# Reading a nanobody interface on Csm2, one substitution at a time

A glutamate sits among the leucines of a helical surface on Csm2, placing a negative charge right beside a hydrophobic patch. That surface, on the bacterial CRISPR type III-A-associated protein Csm2, is the target of the 117-residue nanobody discussed here. All structures and binding outcomes below are computed predictions, and none comes from an experiment.

Target sequence: MAFQHASLANGRWRTLSLAEQLGNIGSEVHRARLAQHTNEQRFLAARDRALELFELTLADPRWKGRLREIARVLEVFCDAVTGGKEYDSSLESLEKYFDHFALAARK

Starting nanobody: EVQLVESGGGLVQPGGSLTLSCAASGFTISTYLLAWYRQAPGKKRELVAFILESGTTNYMDSVKGRFTISRDNAKNSVYLQMNSLRAEDTAVYYCAALSRREGQISWGQGTLVTVSS

In silico complex, binder last:
Amino acid sequence: MAFQHASLANGRWRTLSLAEQLGNIGSEVHRARLAQHTNEQRFLAARDRALELFELTLADPRWKGRLREIARVLEVFCDAVTGGKEYDSSLESLEKYFDHFALAARK
Amino acid sequence: EVQLVESGGGLVQPGGSLTLSCAASGFTISTYLLAWYRQAPGKKRELVAFILESGTTNYMDSVKGRFTISRDNAKNSVYLQMNSLRAEDTAVYYCAALSRREGQISWGQGTLVTVSS
């Protein structure tokens, strides 16, 4: 199975700061939120793109000290896109987390 | 039906070793992110280690150097080798599989590890 973001999987992703990586994930979370109840095809595509980027971030060895946080965010995202049954998670509340990193990545 | 069945938990002395196993059925683990989590009494379930489809592994700092996650795609199983066990490692350990394409996390029922002198 090939990644949808093949150039990122080939190492360019690891040139980004954590804030930049999380900002990119947050963009897909935003797209998923906008489409969640209005356009299923766009929602599923944004969901899949976000999940691929999460995997690339988890594979980045620079973030070993932040893995608990990143893994928790991924769990919350998975809960939000599958109905919120475990944590009552929503994409709206999760977006606020990513907004912090989008602001930090502006330099 | 996707099922994950953990085994290998038990009572062990501090400094001892234990191997946890997780057998998967209903899917092929080779395309999943696989992880071990643990939950101590009164605490949130937390990540211990994961292994990606690529084979890349990562560990929480508290277990690094002591625990090793591995996968055996032929046996459709994932393992956690735990060495130099400490009292703070006492928890219920859960195997987890994440479908990269669907966002569904499948959880096992858990296996109890108690580290006590």

Numbering runs sequentially along each chain and follows no antibody scheme. The glutamate is target Glu55, which begins in a salt bridge with binder Arg100 in CDR3. The binder's CDR2 lies against target Leu58, Ala59 and Leu67, while its framework reaches target Glu75 and Glu86.

Each candidate makes one substitution in the parent, meaning the best design so far, and is compared with it. Substitutions are always in the binder.

## CDR3 against the target helices

With p.Ile105Arg, the candidate ranks lower than the parent. Binder Ile105 rests against target Glu75 and Cys78. An arginine might seem a natural partner for that glutamate, but the variant cannot be placed reliably on the target. A plausible reading is that this spot suits compact hydrophobic packing better than a long, charged chain, and isoleucine stays.

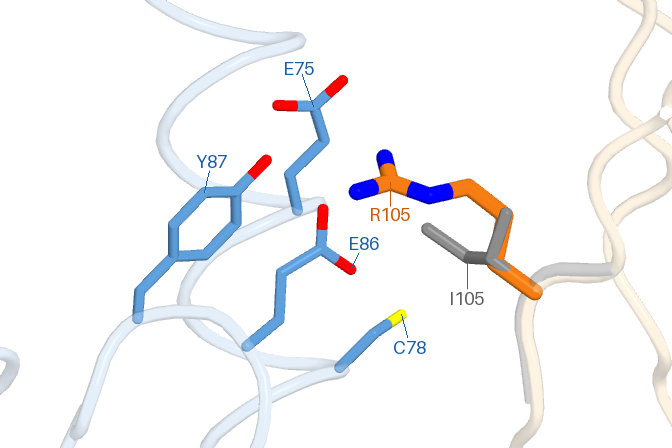
The p.Ile105Arg variant is laid onto the parent's pose, with the old side chain gray, the new one orange and target Glu75, Cys78, Glu86 and Tyr87 blue. Only one of the repeated predictions is pictured each time, with dashes for its possible hydrogen bonds; the discussion ignores those that don't recur across predictions.

The substitution p.Gly103Leu weakens the modelled interaction. Binder Gly103 only grazes target Leu51, Cys78 and Thr82, which could suggest a gap to fill. The leucine version has no dependable binding geometry, however, so it may be too bulky for the space. The parent keeps glycine.

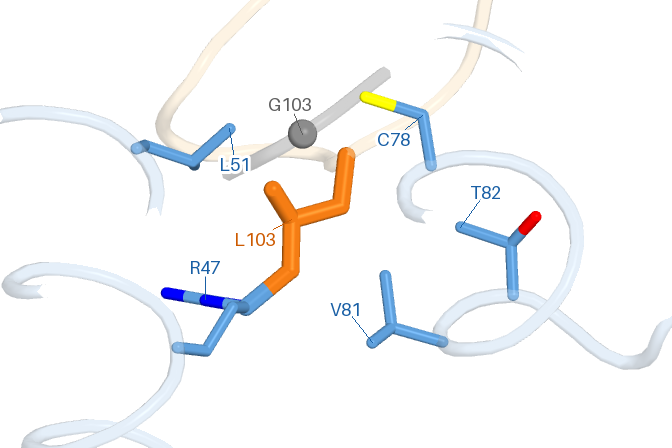
The site of p.Gly103Leu is shown with target Arg47, Leu51, Cys78, Val81 and Thr82.

Next, p.Arg100Tyr ranks lower and is set aside. Binder Arg100 both lies against target Glu55 and pairs with its charge. Tyrosine cannot form that salt bridge, which is a likely cost, although the new complex is too uncertain to say what the ring does instead.

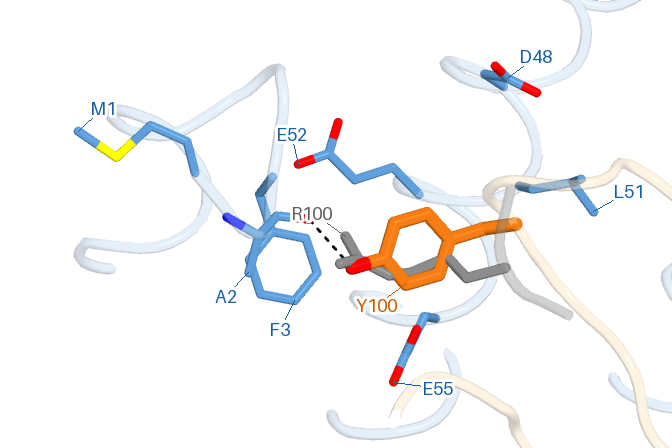
A close-up of p.Arg100Tyr includes target Phe3, Asp48, Leu51, Glu52 and Glu55.

## CDR2 and the surroundings of target Glu55

For p.Thr56Ile, the ranking is essentially unchanged. Binder Thr56 touches target Ala59, and isoleucine does the same. Both side chains branch at the beta carbon, and trading a hydroxyl for more hydrocarbon apparently adds little against so small a partner. Threonine is retained.

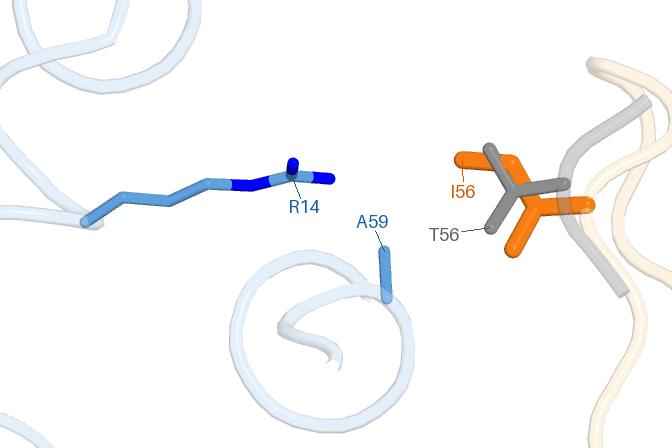
The substitution p.Thr56Ile appears beside target Arg14 and Ala59.

The modelled interaction gets weaker with p.Leu52Lys. Binder Leu52 sits against target Glu55 and Ala59, whereas the lysine variant finds no convincing placement. As at position 105, a nearby glutamate is not enough to make a positive charge pay off, perhaps because nonpolar packing is given up in exchange. Leucine remains.

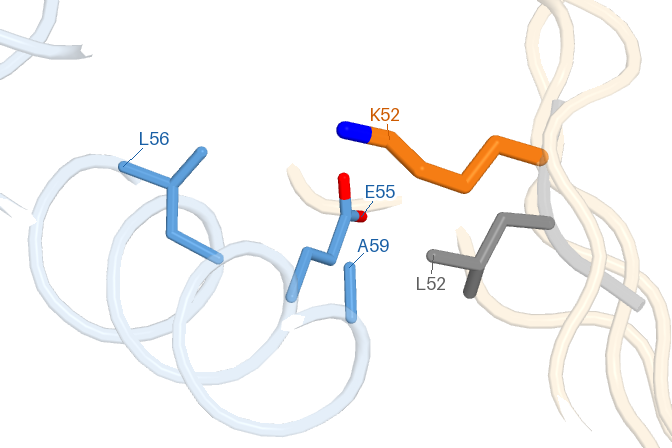
Target Glu55, Leu56 and Ala59 are drawn around p.Leu52Lys.

Back in CDR3, p.Arg100His ranks below the parent. Histidine is shorter than arginine and mostly uncharged at neutral pH, so it is unlikely to reproduce the salt bridge to target Glu55. That is an inference from chemistry, since the variant's contacts cannot be read with confidence. The substitution is dropped.

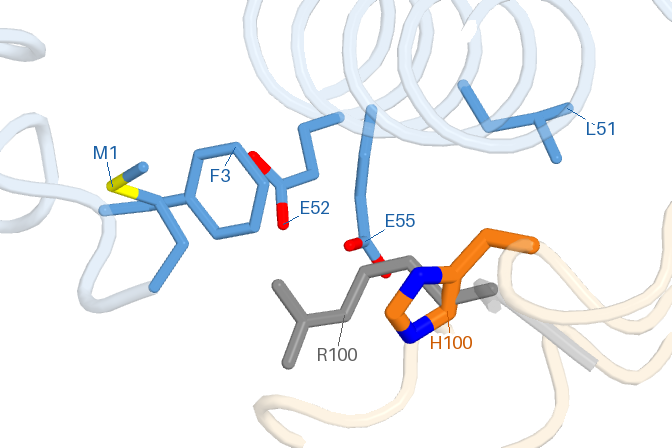
This view of p.Arg100His shows target Met1, Phe3, Leu51, Glu52 and Glu55.

The candidate carrying p.Phe50Asp ranks lower. The ring of binder Phe50 covers target Leu58 and Leu67, and the aspartate version yields no trustworthy arrangement. Burying a carboxylate against two leucines would strip it of water without offering a polar partner, which probably explains the result. Phenylalanine stays.

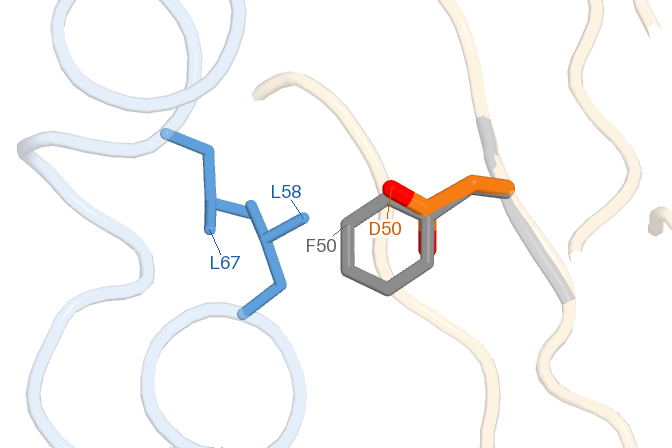
The p.Phe50Asp variant is laid onto the parent's pose next to target Leu58 and Leu67.

Introducing p.Arg100Trp makes the modelled interaction weaker, so the parent is unchanged. Tryptophan offers a broad packing surface, but it has no charge to replace arginine's pairing with target Glu55. The prediction leaves this variant's position on the target unresolved.

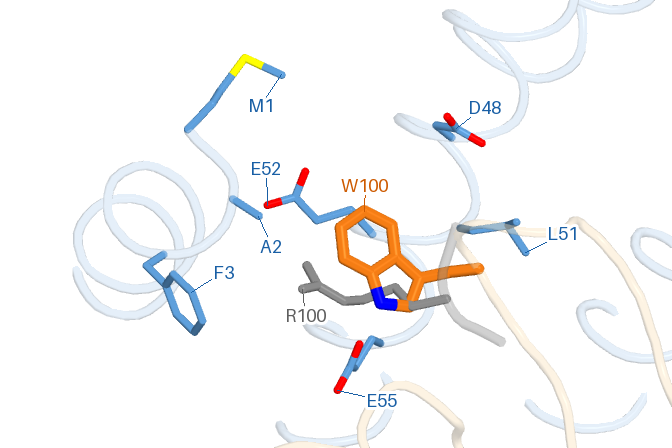
The side chains of p.Arg100Trp are shown near target Phe3, Asp48, Leu51, Glu52 and Glu55.

With p.Glu53Thr, the modelled interaction gets stronger. Binder Glu53 makes only marginal contact with target Glu55, and both carry a negative charge. Threonine settles against that same glutamate and hydrogen bonds to it through both backbone and side chain. Next door, binder Leu52 gains contact with target Leu58.

The likely benefit is twofold: a like charge is removed, and a short hydrogen bond donor takes its place. This candidate becomes the parent.

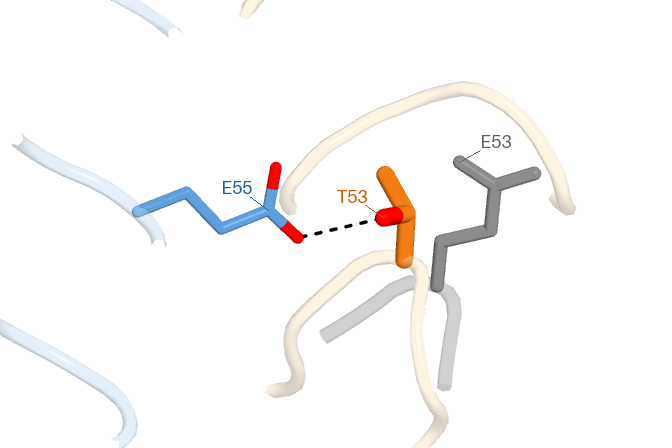
The substitution p.Glu53Thr is drawn with target Glu55.

Repeated on the Thr53 parent, p.Arg100Trp ranks lower. This time the new contacts can be read. Binder Arg100 touches target Phe3 and forms the salt bridge with target Glu55, while tryptophan gives up both and leans on target Leu51. Tyrosine, histidine and tryptophan all fall short here, which suggests that a ring cannot replace arginine's charge and reach. Arginine is kept.

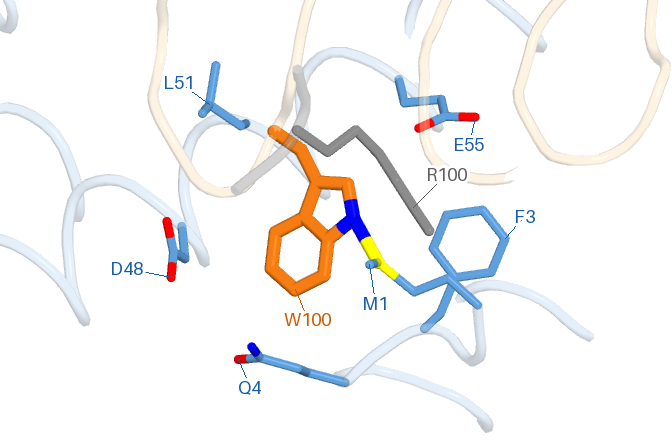
Target Met1, Phe3, Gln4, Asp48, Leu51 and Glu55 surround p.Arg100Trp.

## CDR3 near target Arg47 and Cys78

The candidate with p.Gly103Ala ranks higher. Where glycine only skims target Leu51, Cys78 and Thr82, alanine makes a packing contact with target Arg47. Set beside the leucine result, this suggests room for a methyl group but not for a much larger side chain. Alanine may also limit the loop's flexibility. Ala103 joins Thr53 in the parent.

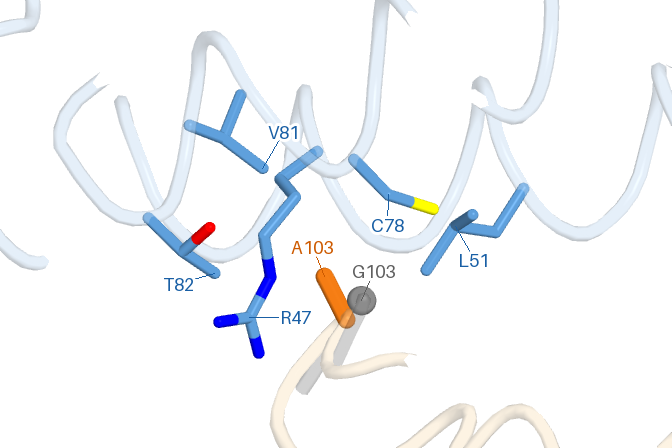
A close-up of p.Gly103Ala shows target Arg47, Leu51, Cys78, Val81 and Thr82.

After p.Ile105Met, the modelled interaction is weaker. Methionine meets the same target residues as isoleucine, Glu75 and Cys78, so the contacts do not explain the difference. Both methionine and arginine are longer and more flexible than isoleucine, so the position may favor a compact, branched shape. Ile105 stays.

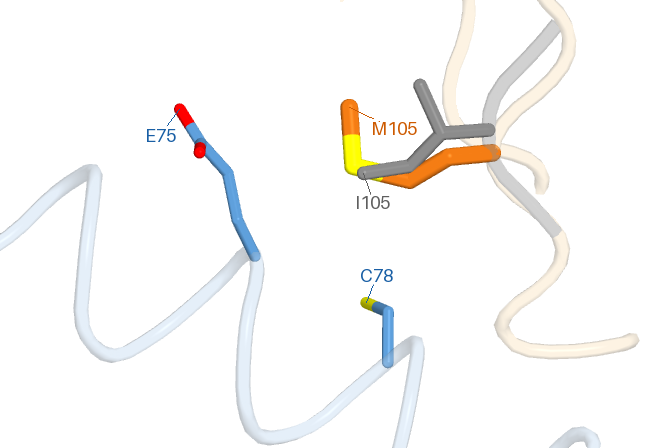
The site of p.Ile105Met is shown with target Glu75 and Cys78.

## Where CDR1 meets CDR2

The substitution p.Leu33Gly ranks far lower and is not carried forward. Binder Leu33 lies against target Glu55 in the parent, while glycine holds no consistent contact.

The changes spread into the binder's CDR2: Phe50 loses target Leu67, Leu52 loses target Leu58, and Thr53 loses its backbone hydrogen bond to target Glu55. Framework residues Glu46 and Leu47 pick up contacts with target Arg68 and Ala71, respectively, but evidently do not compensate. Leu33 therefore seems to support the seating of the neighboring loop as well as making its own contact.

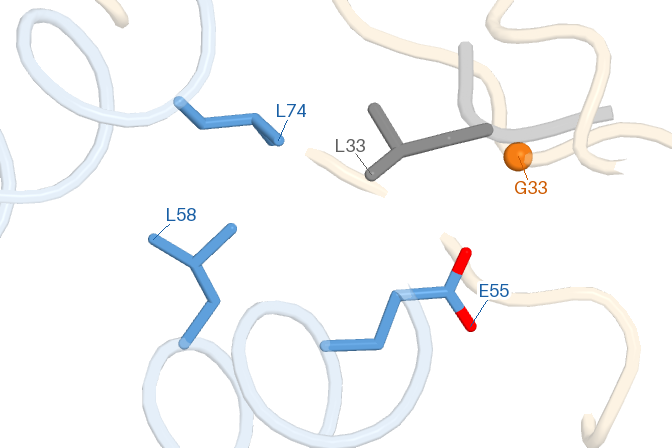
Target Glu55, Leu58 and Leu74 are drawn around p.Leu33Gly.

## The CDR3 turn beside target Arg47 and Thr82

The modelled interaction becomes much weaker with p.Gln104Leu. Binder Gln104 only brushes target Thr82, and leucine has no persistent partner on the target. So small a contact change does not account for so large a drop. An effect on loop shape is possible but unproven, and glutamine is retained.

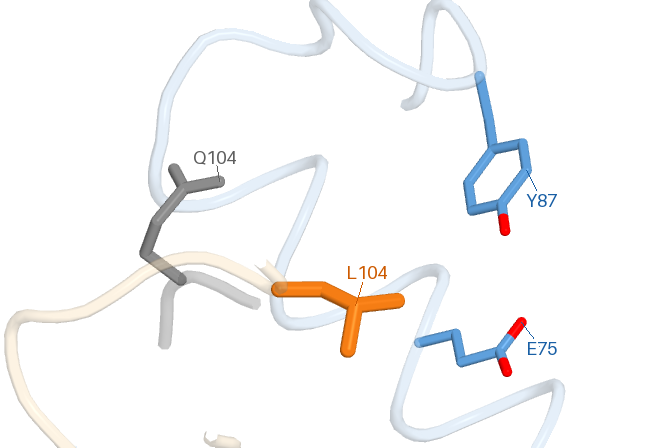
For p.Gln104Leu, the parent is laid onto the new pose, with target Glu75 and Tyr87 drawn.

With p.Glu102Thr, the candidate ranks higher and becomes the parent. Binder Glu102 has a backbone hydrogen bond to target Arg47 in the starting design, but by this stage it is only in glancing contact with target Arg47 and Thr82. Threonine restores that bond. In addition, binder Arg100 gains packing against target Leu51, and binder Ala103 against target Cys78.

Because the bond uses the backbone, threonine probably acts indirectly, with its short, branched side chain favoring a loop shape that fits the helices.

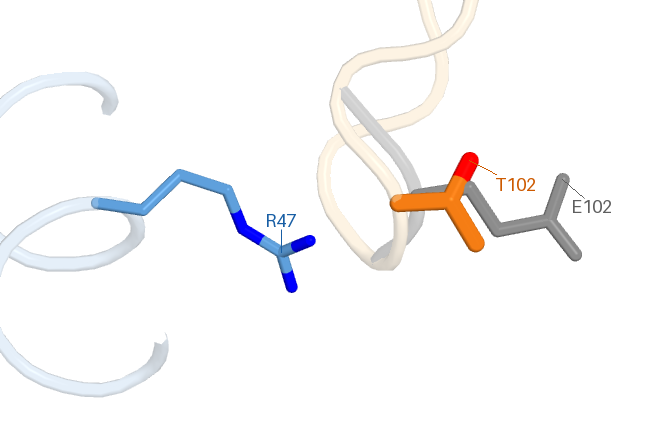
The substitution p.Glu102Thr appears beside target Arg47.

At the same position, p.Thr102Met ranks far below the new parent. The backbone hydrogen bond disappears, leaving methionine in only faint contact with target Arg47 and Thr82. The two neighboring contacts that arrive with threonine vanish as well. Glutamate and methionine differ in charge but are both long and flexible, which supports shape as the explanation. Thr102 stays.

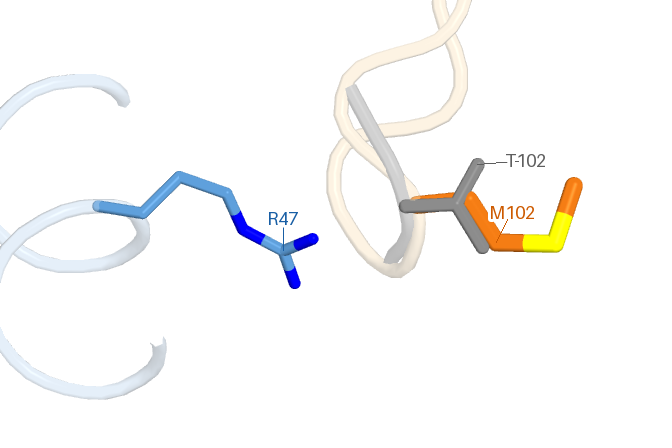
A close-up of p.Thr102Met includes target Arg47.

## The interface as a whole

The best design of the series carries p.Glu53Thr, p.Glu102Thr and p.Gly103Ala. It ranks far higher than the starting nanobody, and its interface is predicted with confidence.

Final nanobody: EVQLVESGGGLVQPGGSLTLSCAASGFTISTYLLAWYRQAPGKKRELVAFILTSGTTNYMDSVKGRFTISRDNAKNSVYLQMNSLRAEDTAVYYCAALSRRTAQISWGQGTLVTVSS

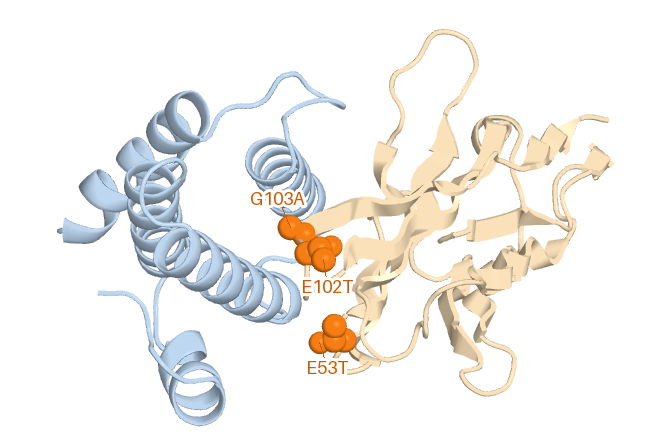
The whole final complex is shown with the target pale blue, the binder pale orange and the side chains that differ from the start as orange spheres.

The predictions favor a binder that surrounds target Glu55 with complementary chemistry. Binder Arg100 supplies the positive charge, Thr53 the hydrogen bonds, and Leu33 and Leu52 the nonpolar walls. Beside them, target Leu58 and Leu67 suit a hydrophobic cover such as binder Phe50, while binder position 56 accepts threonine or isoleucine about equally.

Along CDR3, the preference is for compact side chains. Binder Thr102 accompanies a backbone hydrogen bond to target Arg47, Ala103 fits against target Arg47 and Cys78, and Ile105 covers target Glu75 and Cys78. Binder Gln104, which rests on target Thr82 in the final model, is strongly preferred to leucine.

Other predicted contacts go untested here. Binder Tyr37 hydrogen bonds to target Glu75, Arg45 forms a salt bridge with target Glu86, Asn58 bonds to the backbone of target Leu58, and Leu98 lies against target Leu74 and Cys78.

On the binder, the predictions argue against the charges tried at hydrophobic positions 50, 52 and 105, an acid at 53, and aromatic rings at 100. They also disfavor long side chains at 102, 103 and 105, and removing the side chain at 33.